Biochemist: The target is the cell division protein BolA: MTQILKGPVATEIETRLQNALTPQQLAVTDDSEKHRGHAGHDGSGESHFTVDIVSDHFTGQSRVARQRMVNAALADLLRDKVHALAIKARAPGEA

The starting nanobody, numbered sequentially along its chain, is: QVQLQESGGGLVQPGGSLRLSCAASGTIVSLNTMGWYRQAPGKERELVASIFRFGIPFYAESVEGRFTISRDNVKNTLYLQMNSLKPEDTAMYYCRDWNTRSWGQGTQVTVSS

This is the structural model for those sequences.
Amino acid sequence: MTQILKGPVATEIETRLQNALTPQQLAVTDDSEKHRGHAGHDGSGESHFTVDIVSDHFTGQSRVARQRMVNAALADLLRDKVHALAIKARAPGEA
Amino acid sequence: QVQLQESGGGLVQPGGSLRLSCAASGTIVSLNTMGWYRQAPGKERELVASIFRFGIPFYAESVEGRFTISRDNVKNTLYLQMNSLKPEDTAMYYCRDWNTRSWGQGTQVTVSS
Repeated sequence: MTQILKGPVATEIETRLQNALTPQQLAVTDDSEKHRGHAGHDGSGESHFTVDIVSDHFTGQSRVARQRMVNAALADLLRDKVHALAIKARAPGEA
Repeated sequence: QVQLQESGGGLVQPGGSLRLSCAASGTIVSLNTMGWYRQAPGKERELVASIFRFGIPFYAESVEGRFTISRDNVKNTLYLQMNSLKPEDTAMYYCRDWNTRSWGQGTQVTVSS
């Protein structure tokens, strides 16, 4: 089992999304080690993330709009640190 | 209790500009996610723009490049600068504080020649 130590980038993503979107559910997963044997990983787990988020902000919004909203909430702080962000965004009550 | 009061709507010709204001009390707009929504006759209410505590503002594709959301921490007021207005921007515009789930009463914007 991969050691699950939350790095400073993952913590910051989580804090920003909690504040911006007040989600009912939020999971931020650092996928960096599993995707790269050598590139983009410096031991901190900082380059590739999956965000699974449920928020009222997404009600009535298309899948693309939800992704744009998450990216906007994170853009100016994490632009240079996050190479890939996979977003699974649902409104409350969606499967 | 949170109070949100919109102002600045009106009748304007296509291509014109308006600036909407949302004065807030009982909440601090600089710490919250704030948004502007609009509802045209016969349509559902739609998100126009959001401003977050951190990050950059979000805009609906239909208003990108024409509208700018901003806030003034001293006045505790949210703004929507609307430029290059089009007839399809005609709607009642509402301010929302997402963190408290509060709405304003709305201000009417009518774009007509």

Structural biologist: Every structure and binding outcome here is a computed prediction, and none comes from an assay.

Biochemist: What happens with Phe52Tyr and Ile56Leu, both in the binder's CDR2?

Structural biologist: Predicted affinity is far lower. In the starting design, our reference, Phe52 rests on the target's Ala20, Ala72 and Ala73. Binder Ile56 lies against target Ala72 and Ala75, with a backbone-to-backbone hydrogen bond to Ala72. The variant has no reliable placement. A tyrosine hydroxyl may suit that nonpolar alanine patch poorly, though either swap could be responsible.

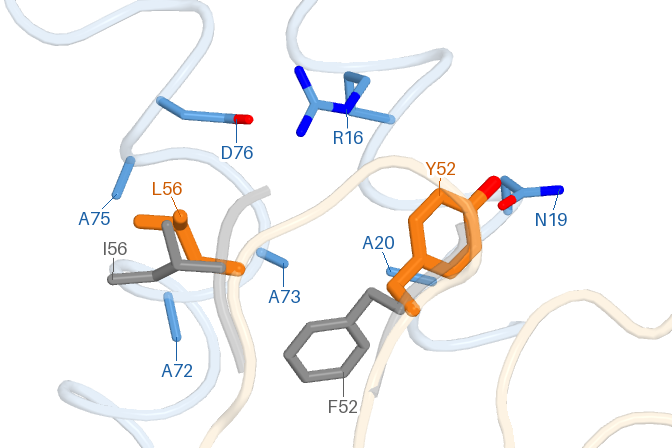
Phe52Tyr and Ile56Leu overlaid on the reference pose near target Ala20, Ala72, Ala73 and Ala75, with old side chains gray, new ones orange and target residues blue. The close-ups each come from a single predicted structure, whose polar contacts are dashed; only those that persist from model to model count as bonds in the text.

Biochemist: Further along CDR2, what about Phe58Leu with Tyr59Asn?

Structural biologist: The pair is strongly disfavored by the calculation. The binder's Phe58 lies against target Arg68 and Met69, while its Tyr59 hydrogen-bonds to Arg68 through the backbone. The variant's pose is uncertain. Leucine may cover those long target side chains less well than a flat ring.

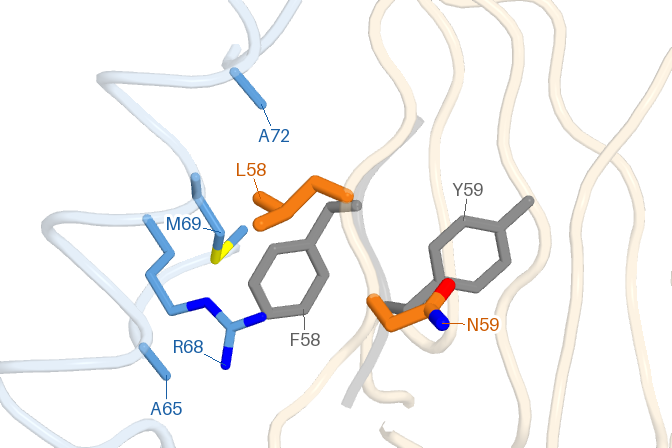
Phe58Leu and Tyr59Asn beside target Ala65, Arg68, Met69 and Ala72.

Biochemist: And Phe54His together with Ile56Phe?

Structural biologist: They are predicted to weaken binding greatly, leaving no trustworthy pose. Binder Phe54 normally leans on target Arg16. Histidine is smaller and more polar, while phenylalanine at binder position 56 brings a rigid ring to the target's alanines. Either could disturb the fit.

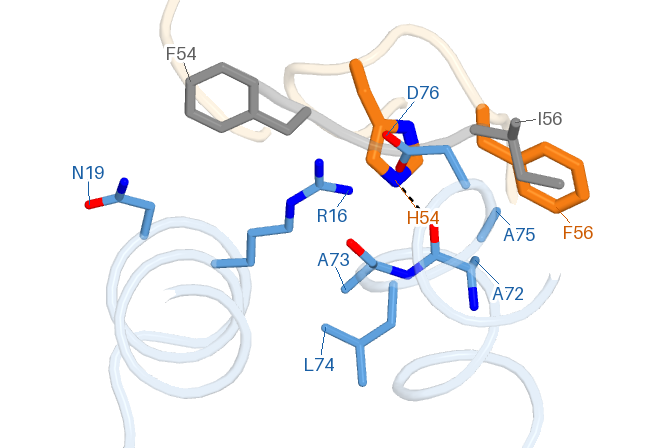
Phe54His and Ile56Phe near target Arg16, Ala72 and Ala75.

Biochemist: Suppose Phe52Leu is paired with Trp98Phe in CDR3.

Structural biologist: That variant is far inferior by the score. The reference sets Trp98 against the target's Asp56 and His57, and Phe52 on the alanine patch. Both swaps shrink a hydrophobic side chain, possibly leaving gaps, but the complex is too uncertain to show that.

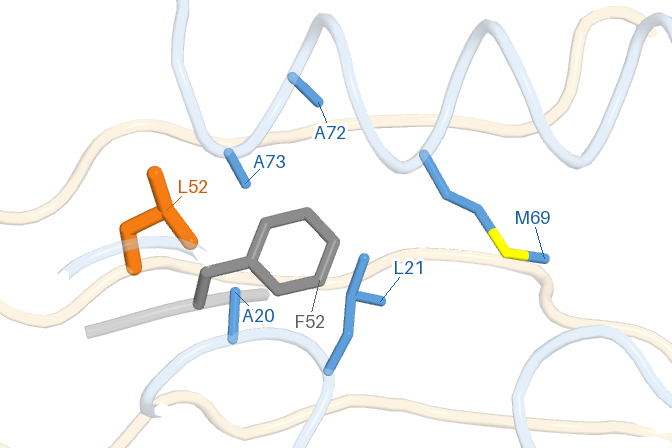
Phe52Leu near target Ala20, Ala72 and Ala73.

Biochemist: How do Ile56Trp and Tyr59Asp fare?

Structural biologist: The predicted effect is strongly negative, and the binder finds no settled position. Both residues supply backbone hydrogen bonds in the reference, to target Ala72 and Arg68 respectively. A bulky indole or a new negative charge might displace that stretch of backbone.

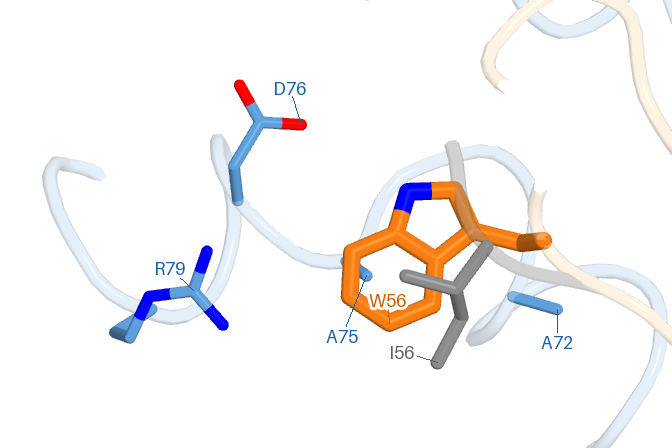
Ile56Trp near target Ala72, Ala75, Asp76 and Arg79.

Biochemist: What do Gly55Ser and Phe58Met do?

Structural biologist: They leave predicted affinity much lower, with no dependable pose. Binder Gly55 only grazes target Arg16, Ala72, Ala73 and Asp76, but glycine allows backbone turns that serine resists. Methionine also removes the ring beside target Arg68 and Met69, so there are two plausible causes.

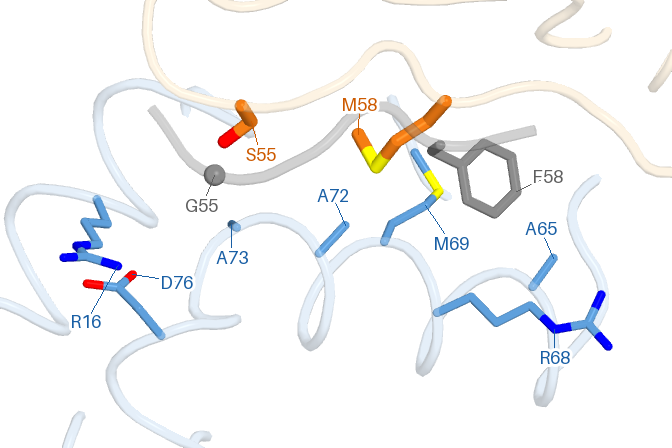
Gly55Ser and Phe58Met near target Arg16, Arg68, Met69 and Ala72.

Biochemist: Take Phe52Val with Pro57Leu, both in CDR2.

Structural biologist: The calculation heavily disfavors them and cannot place the binder reliably. Valine offers the alanine patch much less surface than phenylalanine. Binder Pro57 just brushes target Ala72, so any cost of replacing it may come from loosening the loop.

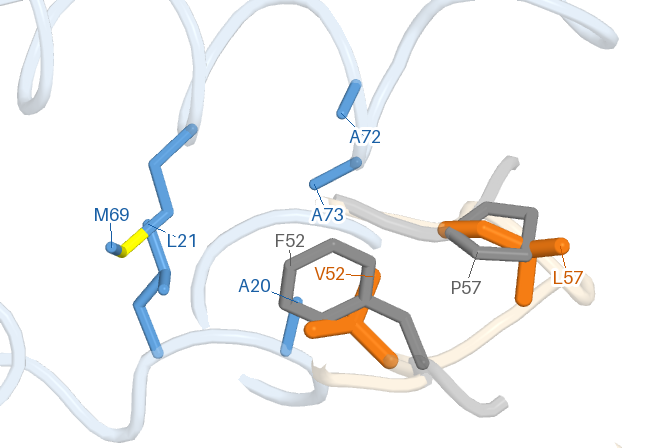
Phe52Val and Pro57Leu overlaid on the reference pose near target Ala20, Ala72 and Ala73.

Biochemist: What about Ile56Arg with Trp98Ile?

Structural biologist: Predicted affinity is far higher, and this becomes the reference. Binder Arg56 keeps isoleucine's backbone bond to target Ala72 and its contact with Ala72 and Ala75. Binder Ile98 stays against target His57 but gives up tryptophan's contact with target Asp56.

Elsewhere, the binder's Thr33 now nestles against target Ala20, and its Asn99 hydrogen-bonds to the backbone of target Asn19. A smaller residue at 98 may let the loops settle closer, but neither swap can take the credit alone.

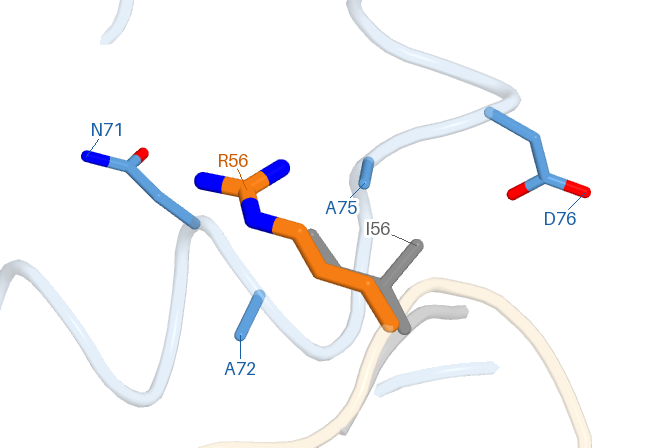
Ile56Arg near target Asn71, Ala72, Ala75 and Asp76.

Biochemist: On that background, what do Ser50Thr and Arg53Lys do in CDR2?

Structural biologist: They are predicted to strengthen binding, and both are carried into the new reference. Binder Arg53 only skims target Asn19 in the preceding design, whereas lysine lies properly against it, perhaps because its slimmer tip fits more easily. Neither serine nor threonine at binder position 50 makes steady target contact, so any contribution there is probably indirect.

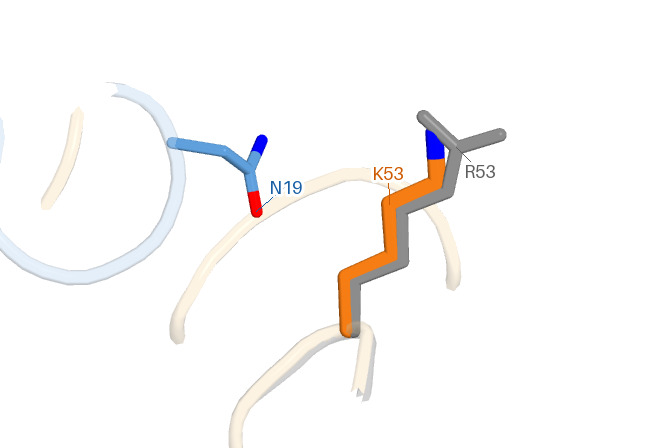
Arg53Lys beside target Asn19.

Biochemist: How does Thr33Ile in CDR1 work out with Pro57Arg?

Structural biologist: The result is much inferior by the score, and its pose is unresolved. Binder Thr33 hydrogen-bonds to the backbone of target Asn19 and Ala20, and isoleucine has no hydroxyl for that job. Losing the proline may also relax CDR2.

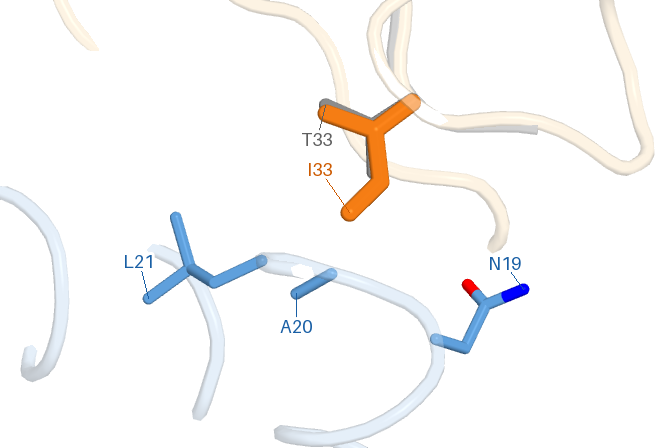
Thr33Ile overlaid on the reference pose near target Asn19, Ala20 and Leu21.

Biochemist: And Pro57Val with Ile98Leu?

Structural biologist: Their predicted effect is sharply negative, with no credible placement. Binder Ile98 touches target His57 and hydrogen-bonds to it through its own backbone. Leucine is the same size but branches farther out, which could alter that fit, although the missing proline could equally explain the result.

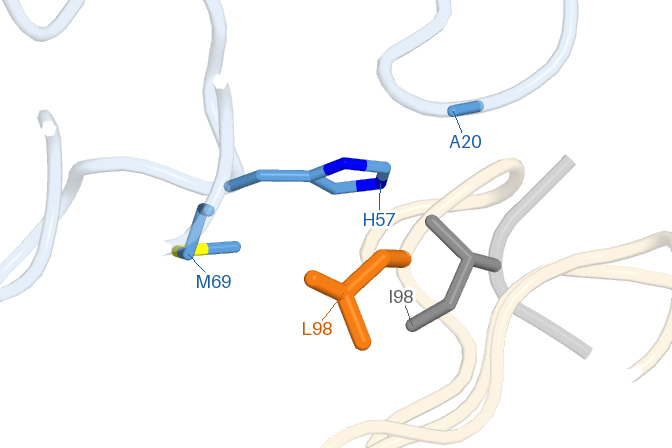
Ile98Leu near target Ala20, His57 and Met69.

Biochemist: What comes of Phe52Arg plus Phe54Val?

Structural biologist: Predicted affinity is far lower, and the docking is uncertain. Arginine would bring a charge to the target's alanine patch, which has no side chain to neutralize it. Valine may be too short to reach target Arg16 as phenylalanine does.

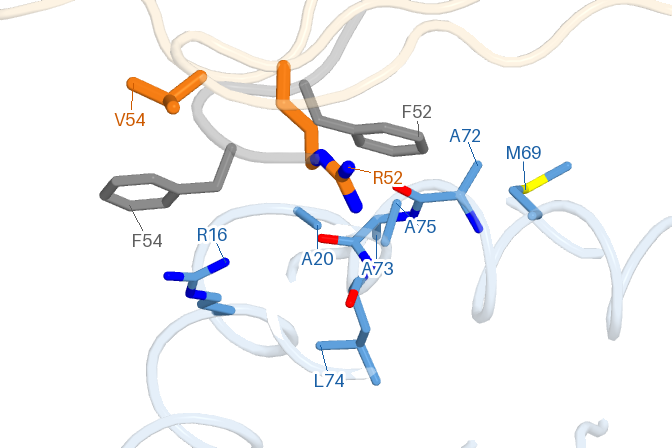
Phe52Arg and Phe54Val overlaid on the reference pose near target Arg16, Ala20, Ala72 and Ala73.

Biochemist: Consider Lys53Ile with Tyr59Trp.

Structural biologist: This variant is strongly disfavored by the calculation and has no well-defined pose. Isoleucine replaces the flexible lysine beside target Asn19 with a short, branched group. Tryptophan adds bulk where the binder's backbone meets target Arg68. The contacts don't reveal which matters more.

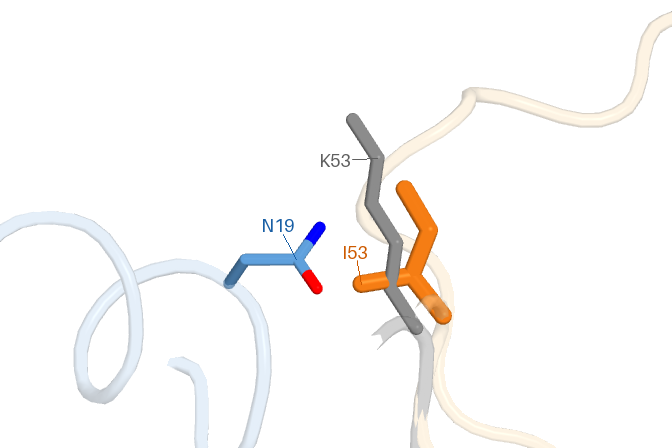
Lys53Ile overlaid on the reference pose beside target Asn19.

Biochemist: What about Arg56Met, with Arg101Tyr in CDR3?

Structural biologist: They are predicted to weaken binding substantially. Binder Met56 preserves the backbone bond to target Ala72 and the contact with Ala75. In the reference, binder Arg101 forms a salt bridge with target Asp56 and a hydrogen bond to the backbone of target Thr22. Tyrosine hydrogen-bonds to both residues but lacks the charge. The lost salt bridge is a likely cause, though methionine also removes a positive charge.

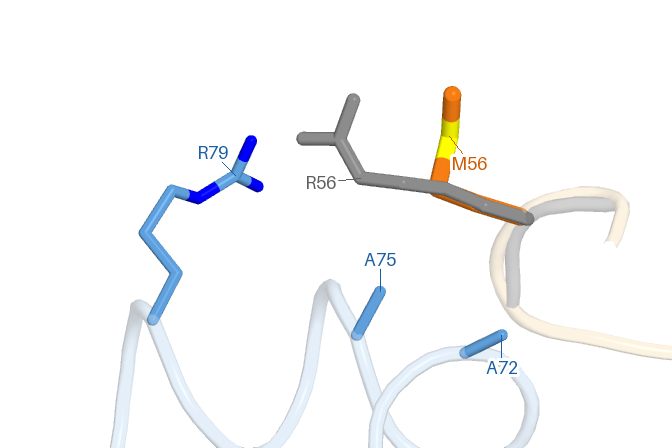
Arg56Met near target Ala72, Ala75 and Arg79.

Biochemist: How about Phe54Met and Tyr59Leu?

Structural biologist: Predicted affinity is about the same, so the reference stays. Binder Met54 lies against target Arg16 as the ring does, and Leu59 keeps the backbone bond to target Arg68. Binder Phe58 loses a contact with target Ala65. Apparently neither 54 nor 59 has to be aromatic, at least in this combination.

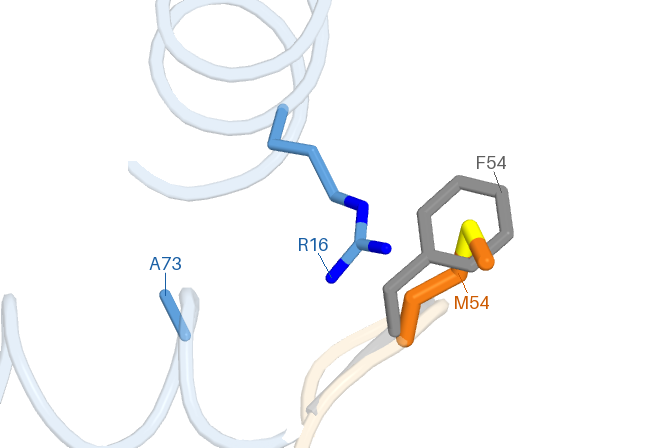
Phe54Met near target Arg16 and Ala73.

Biochemist: And Arg56Gln with Ile98Val?

Structural biologist: That is inferior by the score. Binder Gln56 retains arginine's contacts with target Ala72 and Ala75. Binder Val98 still touches target His57 but loses the backbone hydrogen bond to it. Meanwhile, the binder's Tyr37 and Thr50 gain hydrogen bonds to that histidine, and its Leu47 moves against it. These additions evidently don't make up for the lost bond, the shorter side chain or the missing charge.

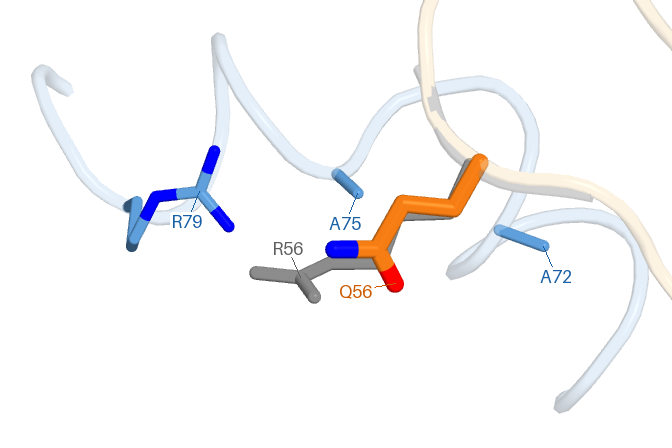
Arg56Gln near target Ala72, Ala75 and Arg79.

Biochemist: What if Arg56Ile restores the original residue, alongside Arg101Asn?

Structural biologist: The predicted effect is very negative, and no convincing pose emerges. Isoleucine is compatible with the target's Ala72 and Ala75 in the starting design, so suspicion falls more on asparagine, which cannot form the salt bridge to target Asp56. The reversal may still contribute.

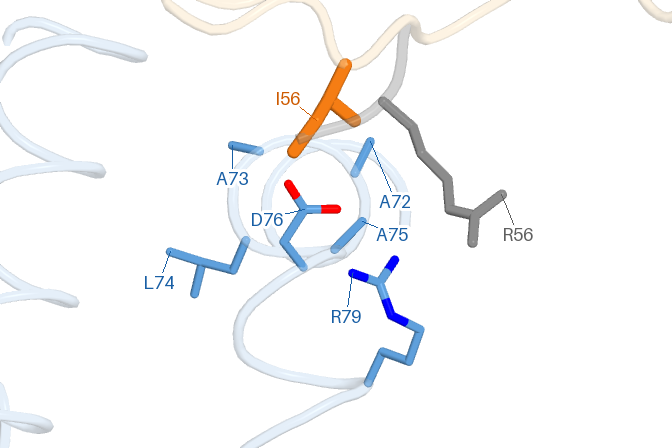
Arg56Ile overlaid on the reference pose near target Ala72, Ala75 and Asp76.

Biochemist: What happens with Pro57Ile and Ile98Ser?

Structural biologist: Together they are predicted to weaken binding severely, leaving the placement in doubt. Serine strips away most of the hydrophobic surface facing target His57. This is also another loss of binder Pro57, whose light touch on target Ala72 may understate its role in shaping the loop.

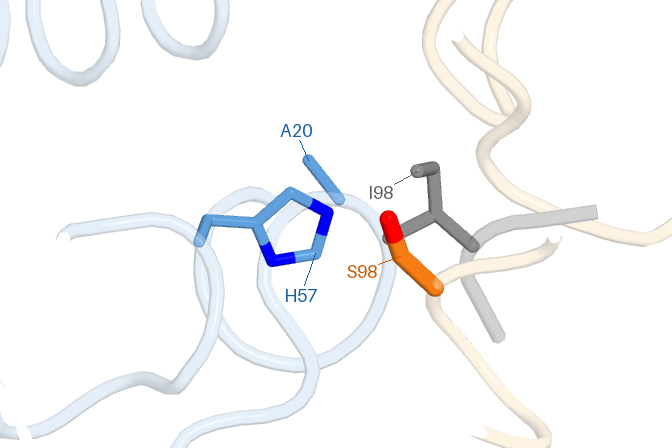
Ile98Ser near target Ala20 and His57.

Biochemist: And Arg56Ile combined with Phe58Ile?

Structural biologist: The calculation disfavors them by a wide margin and yields no firm pose. In the reference, binder Phe58 spans target Ala65, Arg68 and Met69, which a compact isoleucine probably cannot do. The benefit of binder Arg56, if it has one, is lost too.

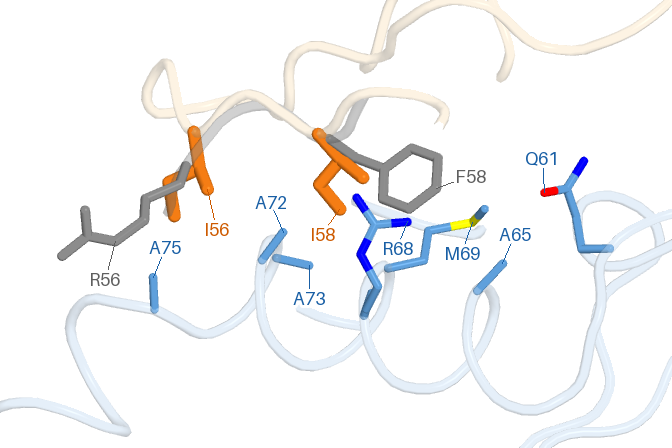
Arg56Ile and Phe58Ile overlaid on the reference pose near target Ala65, Arg68, Met69, Ala72 and Ala75.

Biochemist: Which design is best overall?

Structural biologist: The one carrying Ser50Thr, Arg53Lys, Ile56Arg and Trp98Ile. Its predicted affinity is far higher than the starting design's, and its interface is modelled with confidence: QVQLQESGGGLVQPGGSLRLSCAASGTIVSLNTMGWYRQAPGKERELVATIFKFGRPFYAESVEGRFTISRDNVKNTLYLQMNSLKPEDTAMYYCRDINTRSWGQGTQVTVSS

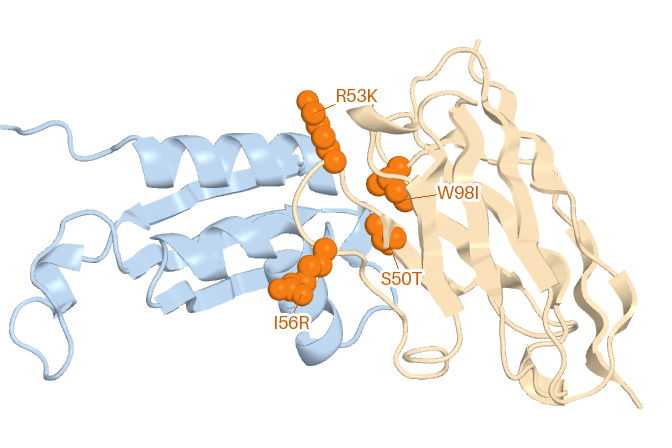
The whole final complex, with the target pale blue, the binder pale orange and side chains that differ from the start as orange spheres.

Biochemist: So what does this target want from a binder?

Structural biologist: The predictions favor a hydrophobic CDR2 face on the target's helices: Phe52 on the alanine patch, Phe58 across Ala65, Arg68 and Met69, and phenylalanine or methionine at 54 against Arg16. Binder positions 56 and 59 supply backbone bonds to target Ala72 and Arg68. The favored design has arginine at 56, tyrosine at 59, where leucine is also tolerated, and Lys53 against target Asn19.

Polar contacts surround that face. The binder's Thr33 hydroxyl, Leu31 backbone and Asn99 bond to the target around Asn19, Ala20 and Thr22. Framework Glu64 pairs with target Arg68. In CDR3, the predictions favor isoleucine at 98 against target His57 and a positive Arg101 opposite target Asp56.

They argue against replacing the binder's Phe52, Phe58, Pro57 or Arg101, since every variant that does so has much lower predicted affinity. Losing Thr33 or Gly55 looks risky too, on one variant each. Because the swaps all come in pairs, these preferences for individual positions remain inferences.